# Side-chain replacements in a minibinder against a Jiangella alkaliphila carbohydrate binding domain-containing protein

A tyrosine lying just before an alanine-rich loop marked the modelled binding site on the target, a carbohydrate binding domain-containing protein from Jiangella alkaliphila. It belonged to a set of aromatic-rich strands, which a 73-residue minibinder met mainly through helix 2. All structures and binding outcomes described here were computed, and none was measured.

Target sequence: MNPSFEDLTGGWPAPWTLDPLPKTQTAGPSTAQAHTGTRSLRVENASGTAVGVRTPRLPAVPGSQYTATSWVYTESGEPATMFLEFFNASGTRIGYEFVAPAANSTWEDASVSALAPAGAATLDVLIYGAVAAEGVSFHDDVVLTRSVPSEVELHVLSEPRGHTTPPGAPELSAAWIDGVVNA

Starting binder: MRFFGLTPREAVEELYREAARGLRERPGTPEGAREVRAFISLVDYLIESDDLPEEEKREFARLFERLRREARR

Computed backbone of the complex, before any changes:
């Protein structure tokens, strides 16, 4: 999925897609800032123009929790925001969540989590520059994970052990993440 | 800000209230600015959607302009 924007095809970090705007005017790869590697995604929110850069649609499992994280550097004004978007089998958006970065002139970690709604078939990650807000931001190192819920306490309560808790939230394997990100 | 189970209108109104409260109670702070930015991003995102009636888009634009006026105070 090219999460660090380092691989360019025709000057663009495929397989990310740009919503219907000229790709070279409001969003594109840049060497001006990078969290890792040599390059990040630069997004310029221009007055009167929205900018959307999306992953491909990825399989979604209803009821699973998805978390997207990225690193964001705000050069000026308002940074782009990050959405998780969920779609049904017909391709209709049926749910979303988002996070607005703190707009710092330093790399910050931005994170959004959501449960895939009933009926979800696919999801994507969207980096969105708002029409009404002007700014320049850089986005790098996008990670998408799927967590399964922790085992419910019913079984644990029926056993006299008393306090077994799984360490942290379950995470998808590195191989799964690599497959999604590099597809 | 949890939008699961909310209509677009409900989500916009909830975030508007949060942003307006932040402007009154935390003027000039990063936290207040972030709440306003969140509202702007959501309204913009929904207005660009083909799934909303035009009447609803106009209503959201009016809320956006009201918040902008309050932010200039």
């Amino acid at each position: 999925m090219n999460p660090s924007f380092e691989d360019l095809t025709g000057g663009w970090p495929a397989p990310w897609t740009l919503d219907p705007l000229p790709k070279t005017q409001t969003a594109g790869p840049s060497t001006a800032q990078a969290h890792t590697g040599t390059r990040s995604l630069r997004v310029e929110n221009a007055s009167g123009t929205a900018v959307g850069v999306r992953t491909p649609r990825l399989p979604a499992v209803p009821g699973s929790q998805y978390t997207a994280t990225s690193w964001v550097y705000t050069e000026s004004g308002e940074p782009a925001t990050m959405f998780l978007e969920f779609f049904n089998a017909s391709g209709t958006r049926i749910g979303y969540e988002f996070v607005a970065p703190a707009a710092n002139s330093t790399w910050e970690d931005a994170s959004v989590s959501a449960l895939a709604p009933a009926g979800a078939a696919t999801l994507d990650v969207l980096i969105y520059g708002a029409v009404a807000a002007e700014g320049v931001s850089f986005h790098d190192d996008v990670v998408l994970t799927r967590s399964v819920p922790s085992e419910v306490e019913l079984h644990v309560l029926s056993e006299p052990r008393g306090h077994t808790t799984p360490p942290g939230a379950p995470e998808l394997s590195a191989a799964w993440i690599d497959g999604v990100v590099n597809a | 800000m949890r939008f699961f189970g909310l209509t677009p209108r409900e989500a916009v109104e909830e975030l508007y209230r949060e942003a307006a409260r932040g402007l009154r109670e935390r003027p000039g702070t990063p936290e207040g600015a972030r709440e306003v930015r969140a509202f702007i991003s959501l309204v913009d995102y929904l207005i660009e959607s083909d799934d909303l009636p035009e009447e609803e888009k106009r209503e959201f634009a009016r809320l956006f302009e009201r918040l902008r006026r309050e932010a200039r105070r």

Each mutant was made from and compared with the baseline, the best design at that point. Replacements were carried forward only where stated.

## Helix 2 and neighbouring helices

The binder mutant Asp44→Gly ranked level with the baseline. Aspartate had hydrogen-bonded to target Tyr128 and the backbone of Val131 and Ala132, whereas glycine only grazed Tyr128 and Val131. The binder shifted and its Tyr45 gained a backbone hydrogen bond to target Tyr128, possibly offsetting the losses.

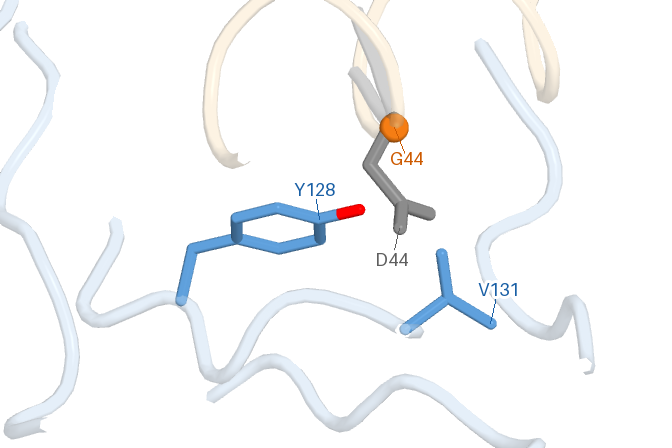
Asp44→Gly is shown near target Tyr128 and Val131 (blue), with the old residue (gray) overlaid on the pose of the new one (orange). These views use one predicted model apiece and draw its polar contacts as dashes; a bond that most other predictions lack is treated as absent in the text.

Tyr45→Arg with Phe64→Met ranked far lower. Binder Tyr45 had lain against target Phe83, Tyr96, Leu126 and Tyr128 while hydrogen-bonding to Glu85 and Arg93, and binder Phe64 had touched target Ala132. No reliable complex emerged. Arginine may suit that largely hydrophobic patch poorly, although neither replacement was tested alone.

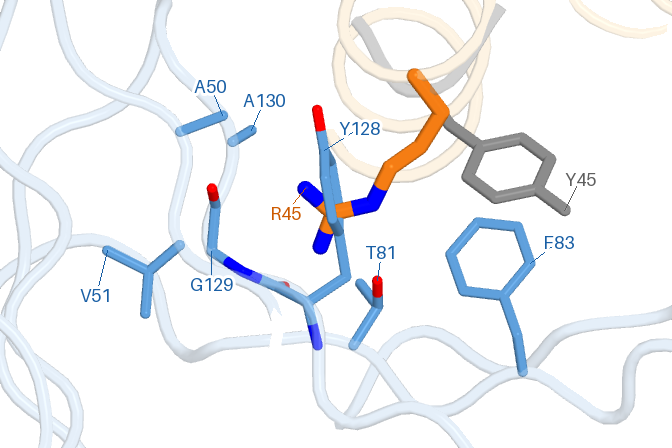
Tyr45→Arg is overlaid on the earlier pose, near target Thr81, Phe83 and Tyr128.

The predicted effect of Arg37→Tyr was negative. Arginine had formed a salt bridge with target Glu78, rested on Pro79 and Ala100, and hydrogen-bonded to the Pro101 backbone. The mutant's placement was uncertain, but loss of the positive charge was a plausible cause.

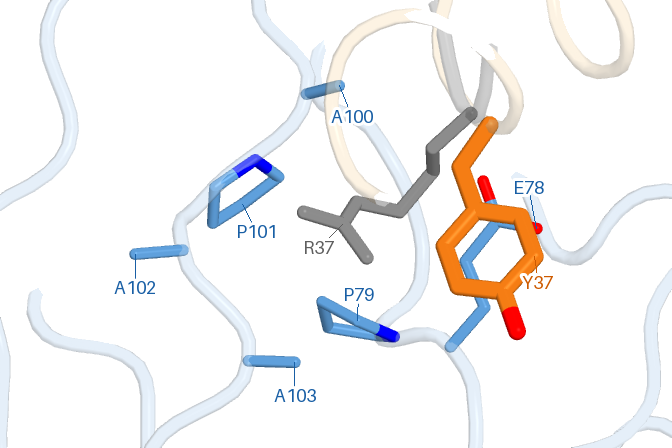
Arg37→Tyr is shown with target Glu78, Pro79 and Pro101.

Together, Asp44→Asn and Tyr45→His were expected to hurt binding greatly. Both original residues had engaged target Tyr128, and the mutant could not be positioned dependably. The shorter histidine might fail to reach target Glu85 and Arg93, but its share of the effect was not isolated.

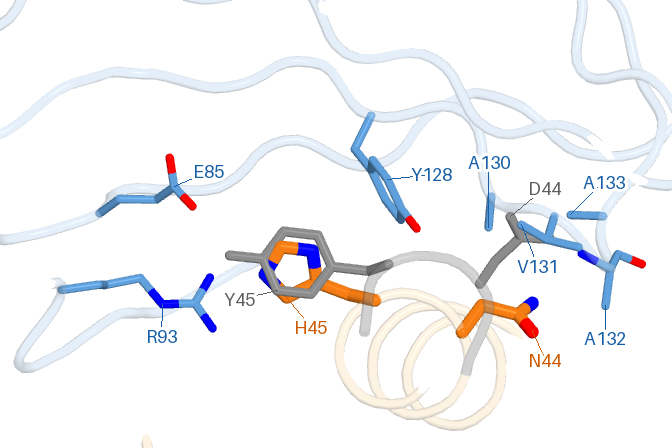
Asp44→Asn and Tyr45→His appear with target Glu85, Arg93 and Tyr128.

Arg37→Gln ranked lower, and its binding geometry was unresolved. Glutamine can donate hydrogen bonds but, like tyrosine, cannot form a salt bridge with target Glu78, which again suggested a role for charge.

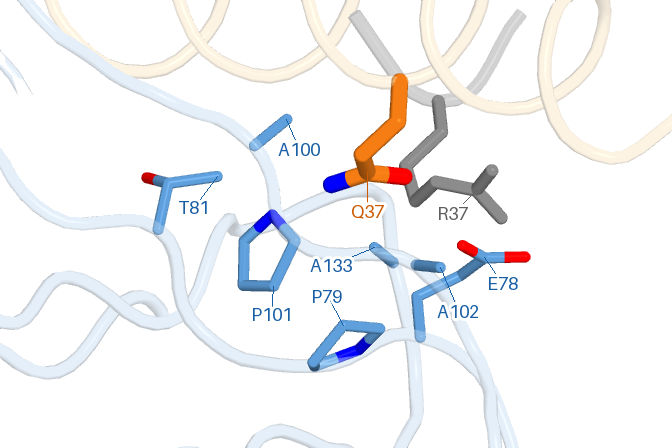
Arg37→Gln is drawn with target Glu78, Pro79 and Ala100.

For Ala38→Val with Leu42→Trp, the predicted effect was strongly negative. Both original side chains had rested on target Phe98, and the leucine also on Tyr96. Enlarging residues a helical turn apart may have crowded these rings, though no trustworthy structure was available to confirm this.

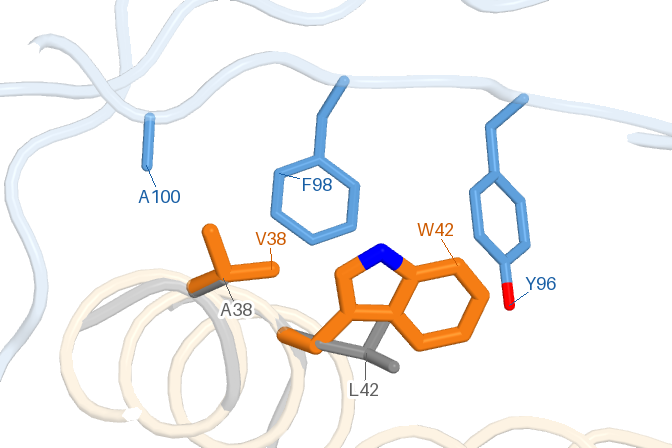
Ala38→Val and Leu42→Trp are overlaid on the earlier pose, beside target Tyr96 and Phe98.

In helix 1, Ala11→Phe ranked far below the baseline. Alanine had only brushed target Tyr96, and the mutant had no well-defined placement. That faint contact explained little, but there may have been no room for a ring.

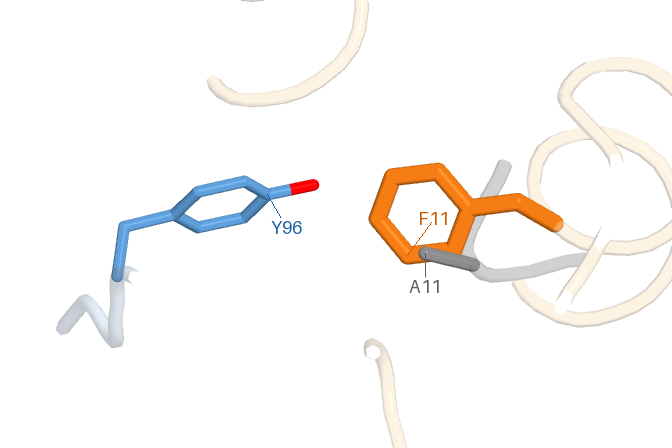
Ala11→Phe is shown with target Tyr96.

Ala38→Arg left the ranking essentially unchanged. Arginine lay against target Phe98 as alanine had, while binder Phe4 lost contact with target Pro117. Position 38 therefore appeared to tolerate a long, flexible side chain.

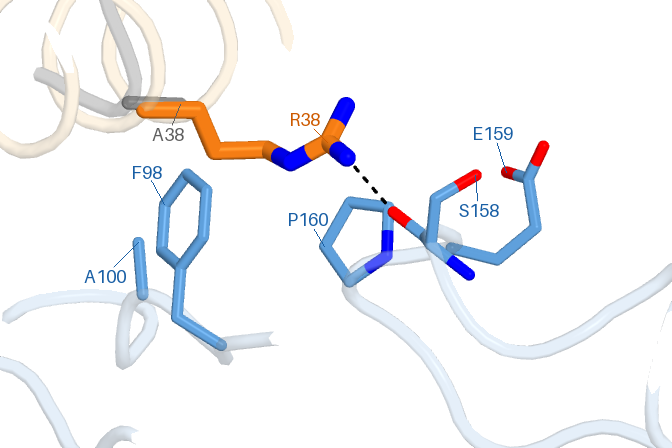
Ala38→Arg appears with target Phe98, Ala100 and Glu159.

Ser41→Trp combined with Glu48→Ile was expected to hurt. Serine had sat against target Thr81, and glutamate against Ala50 and Val131. The mutant complex was too uncertain to interpret, so the bulk of tryptophan, the loss of glutamate or both could have been responsible.

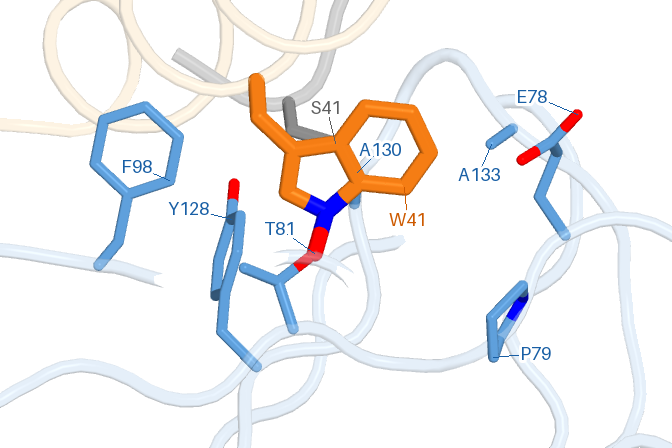
Ser41→Trp is drawn with target Thr81, Phe98 and Tyr128.

Asp44→Ser ranked higher and became the baseline. Serine kept the hydrogen bonds to target Tyr128 and the Val131 backbone, giving up that to Ala132. The binder shifted, and its Tyr45 gained the backbone bond to Tyr128 also seen with glycine. A small, neutral hydroxyl probably preserved bonding that glycine lost, without the cost of partly burying a charge.

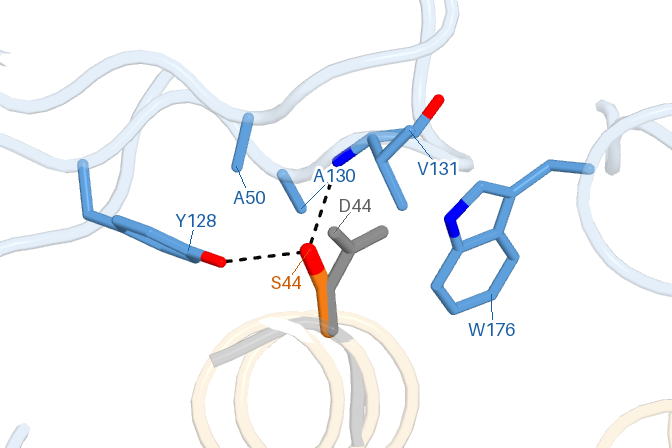
Asp44→Ser is shown near target Tyr128, Ala130 and Val131, with the old binder overlaid on the new pose.

Tyr45→Phe with Ile47→Leu had a negative predicted effect. Phenylalanine retained the ring contacts but, lacking a hydroxyl, lost the hydrogen bonds to target Glu85 and Arg93. Isoleucine had touched target Trp176 and Val180, whereas leucine found no consistent partner. Either loss could have mattered.

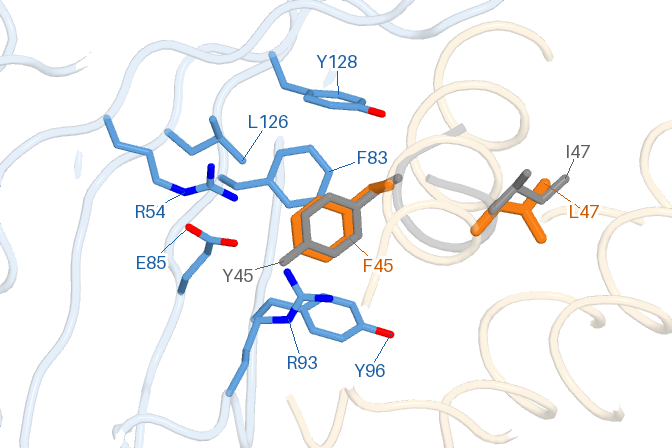
Tyr45→Phe and Ile47→Leu appear with target Phe83, Glu85, Arg93 and Tyr128.

## Helix 3 and the N-terminal loop

Arg58→Val, in helix 3, was predicted to be neutral. Contact with target Val181 disappeared, while binder Glu48 gained a hydrogen bond to target Tyr128 as the complex rearranged. The lost contact was presumably either minor or compensated.

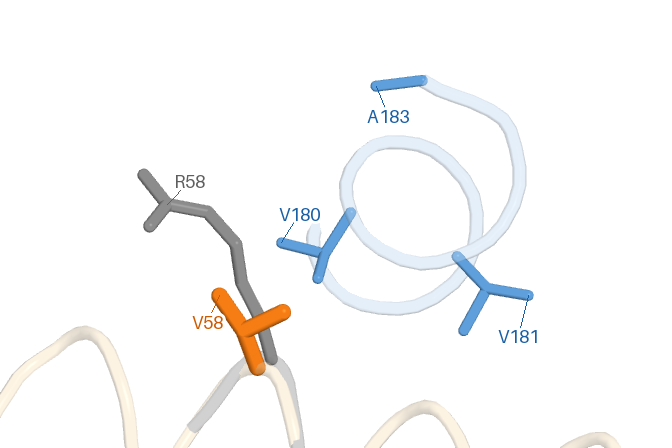
Arg58→Val is drawn with target Val180, Val181 and Ala183.

Phe3→Met, in the N-terminal loop, was expected to help and was carried forward. Methionine covered the same target residues, Tyr96, Glu97 and Phe98, but the binder moved. Its Arg2 formed a backbone-to-backbone hydrogen bond with target Tyr96, its Met1 met target Arg93, and its Ser49 hydrogen-bonded to that arginine. The more flexible side chain may have let the loop settle along the strand.

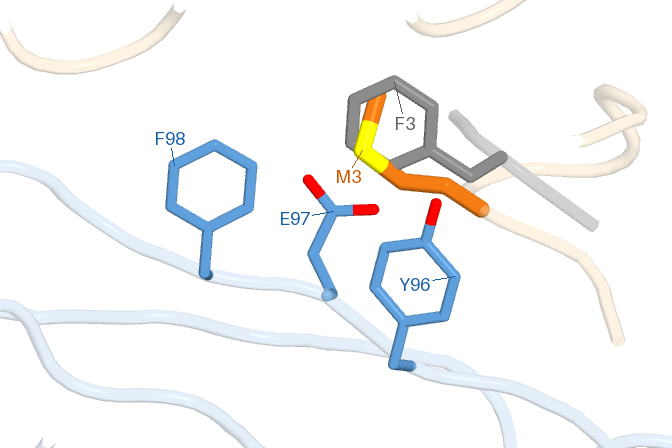
Phe3→Met is shown with target Tyr96, Glu97 and Phe98.

Phe4→Leu ranked about the same as the baseline. Phenylalanine had only skimmed target Tyr96 and Glu97, whereas leucine nestled against Gly95, Tyr96 and Ala114. The added contact brought no evident predicted benefit.

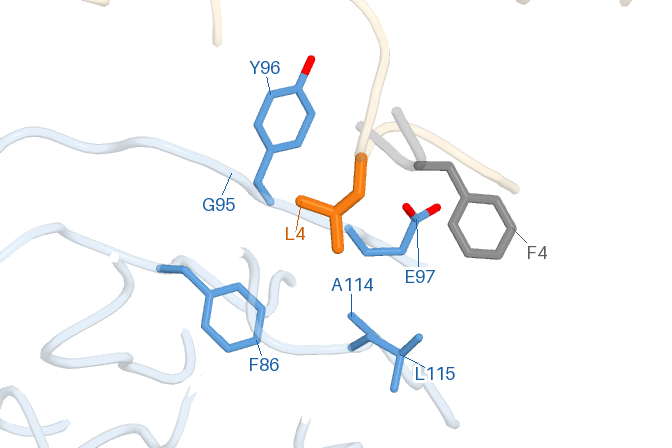
Phe4→Leu appears with target Gly95, Tyr96 and Ala114.

## Binder positions around target Thr81 and Phe98

The mutant carrying Arg37→Gln and Ile40→Val ranked lower. Glutamine touched target Glu78 and Ala100 and hydrogen-bonded to the Pro79 backbone, but the salt bridge was gone. Valine met target Ala132, where isoleucine had scarcely reached Ala133, and binder Arg34 parted from target Ala102. Since Arg37→Gln alone had ranked lower earlier, it was the likelier cause.

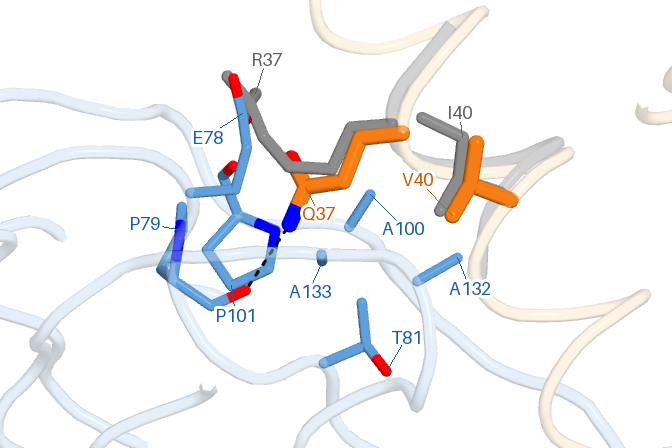
Arg37→Gln and Ile40→Val are drawn with target Glu78, Pro79 and Ala132.

A large negative effect was predicted for Ser41→Tyr. Tyrosine kept serine's contact with target Thr81, reached Ala100 and Ala130, and hydrogen-bonded to the Pro79 backbone. However, the binder shifted: despite gains elsewhere, its Arg37 left target Pro79 and its Tyr45 lost the backbone bond to target Tyr128. The ring probably displaced helix 2 from a better seat.

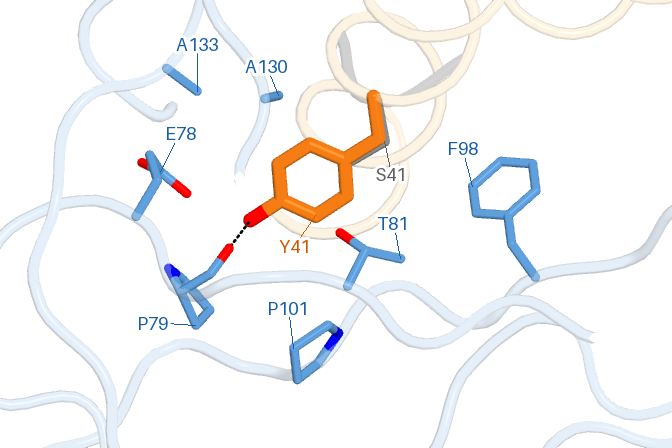
Ser41→Tyr is shown near target Pro79, Thr81 and Ala130, with the old binder overlaid on the new pose.

Phe4→Gly with Ala38→Arg ranked far higher, and both replacements were kept. Position 4 still only grazed target Tyr96 and Glu97, position 38 still lay on Phe98, and binder Ser41 gained a hydrogen bond to target Thr81. These contacts did not account for so large an effect. Ala38→Arg had been neutral on an earlier baseline, hinting at glycine's backbone freedom or a joint effect, but Phe4→Gly was never tested alone.

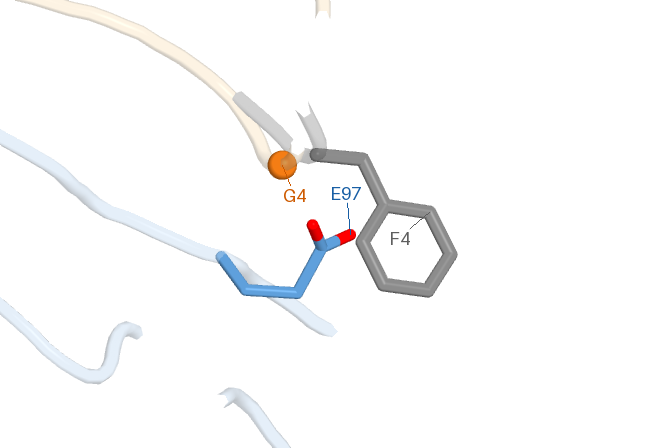
Phe4→Gly appears with target Glu97.

## The whole interface

The best design carried Phe3→Met, Phe4→Gly, Ala38→Arg and Asp44→Ser. It ranked far higher than the starting binder, and its interface was predicted with confidence.

Final binder: MRMGGLTPREAVEELYREAARGLRERPGTPEGAREVRRFISLVSYLIESDDLPEEEKREFARLFERLRREARR

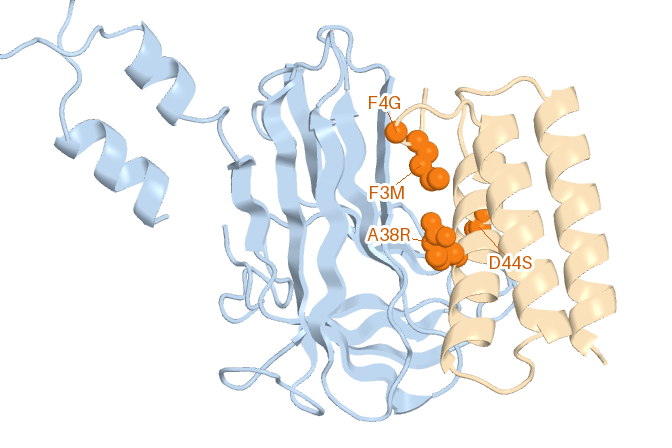
The final complex is shown with the target in pale blue, the binder in pale orange and the replaced side chains as orange spheres.

The predictions favored a binder anchored through helix 2. Its main features were tyrosine at position 45, with the ring on the target's aromatic patch and the hydroxyl at Glu85 and Arg93; arginine at 37, opposite target Glu78; and small, neutral hydroxyl side chains at 41 and 44, facing target Thr81 and Tyr128. Binder leucines at 15 and 42 covered target Phe98. In the N-terminal loop, methionine at 3 was preferred to phenylalanine and accompanied backbone pairing with the target strand bearing Tyr96, while glycine at 4 was favored in combination with arginine at 38.

The predictions argued against removing the charge at binder position 37 or placing aromatic rings at 11 or 41. Replacing Tyr45, or pairing valine at 38 with tryptophan at 42, was also disfavored, although that evidence came only from double mutants.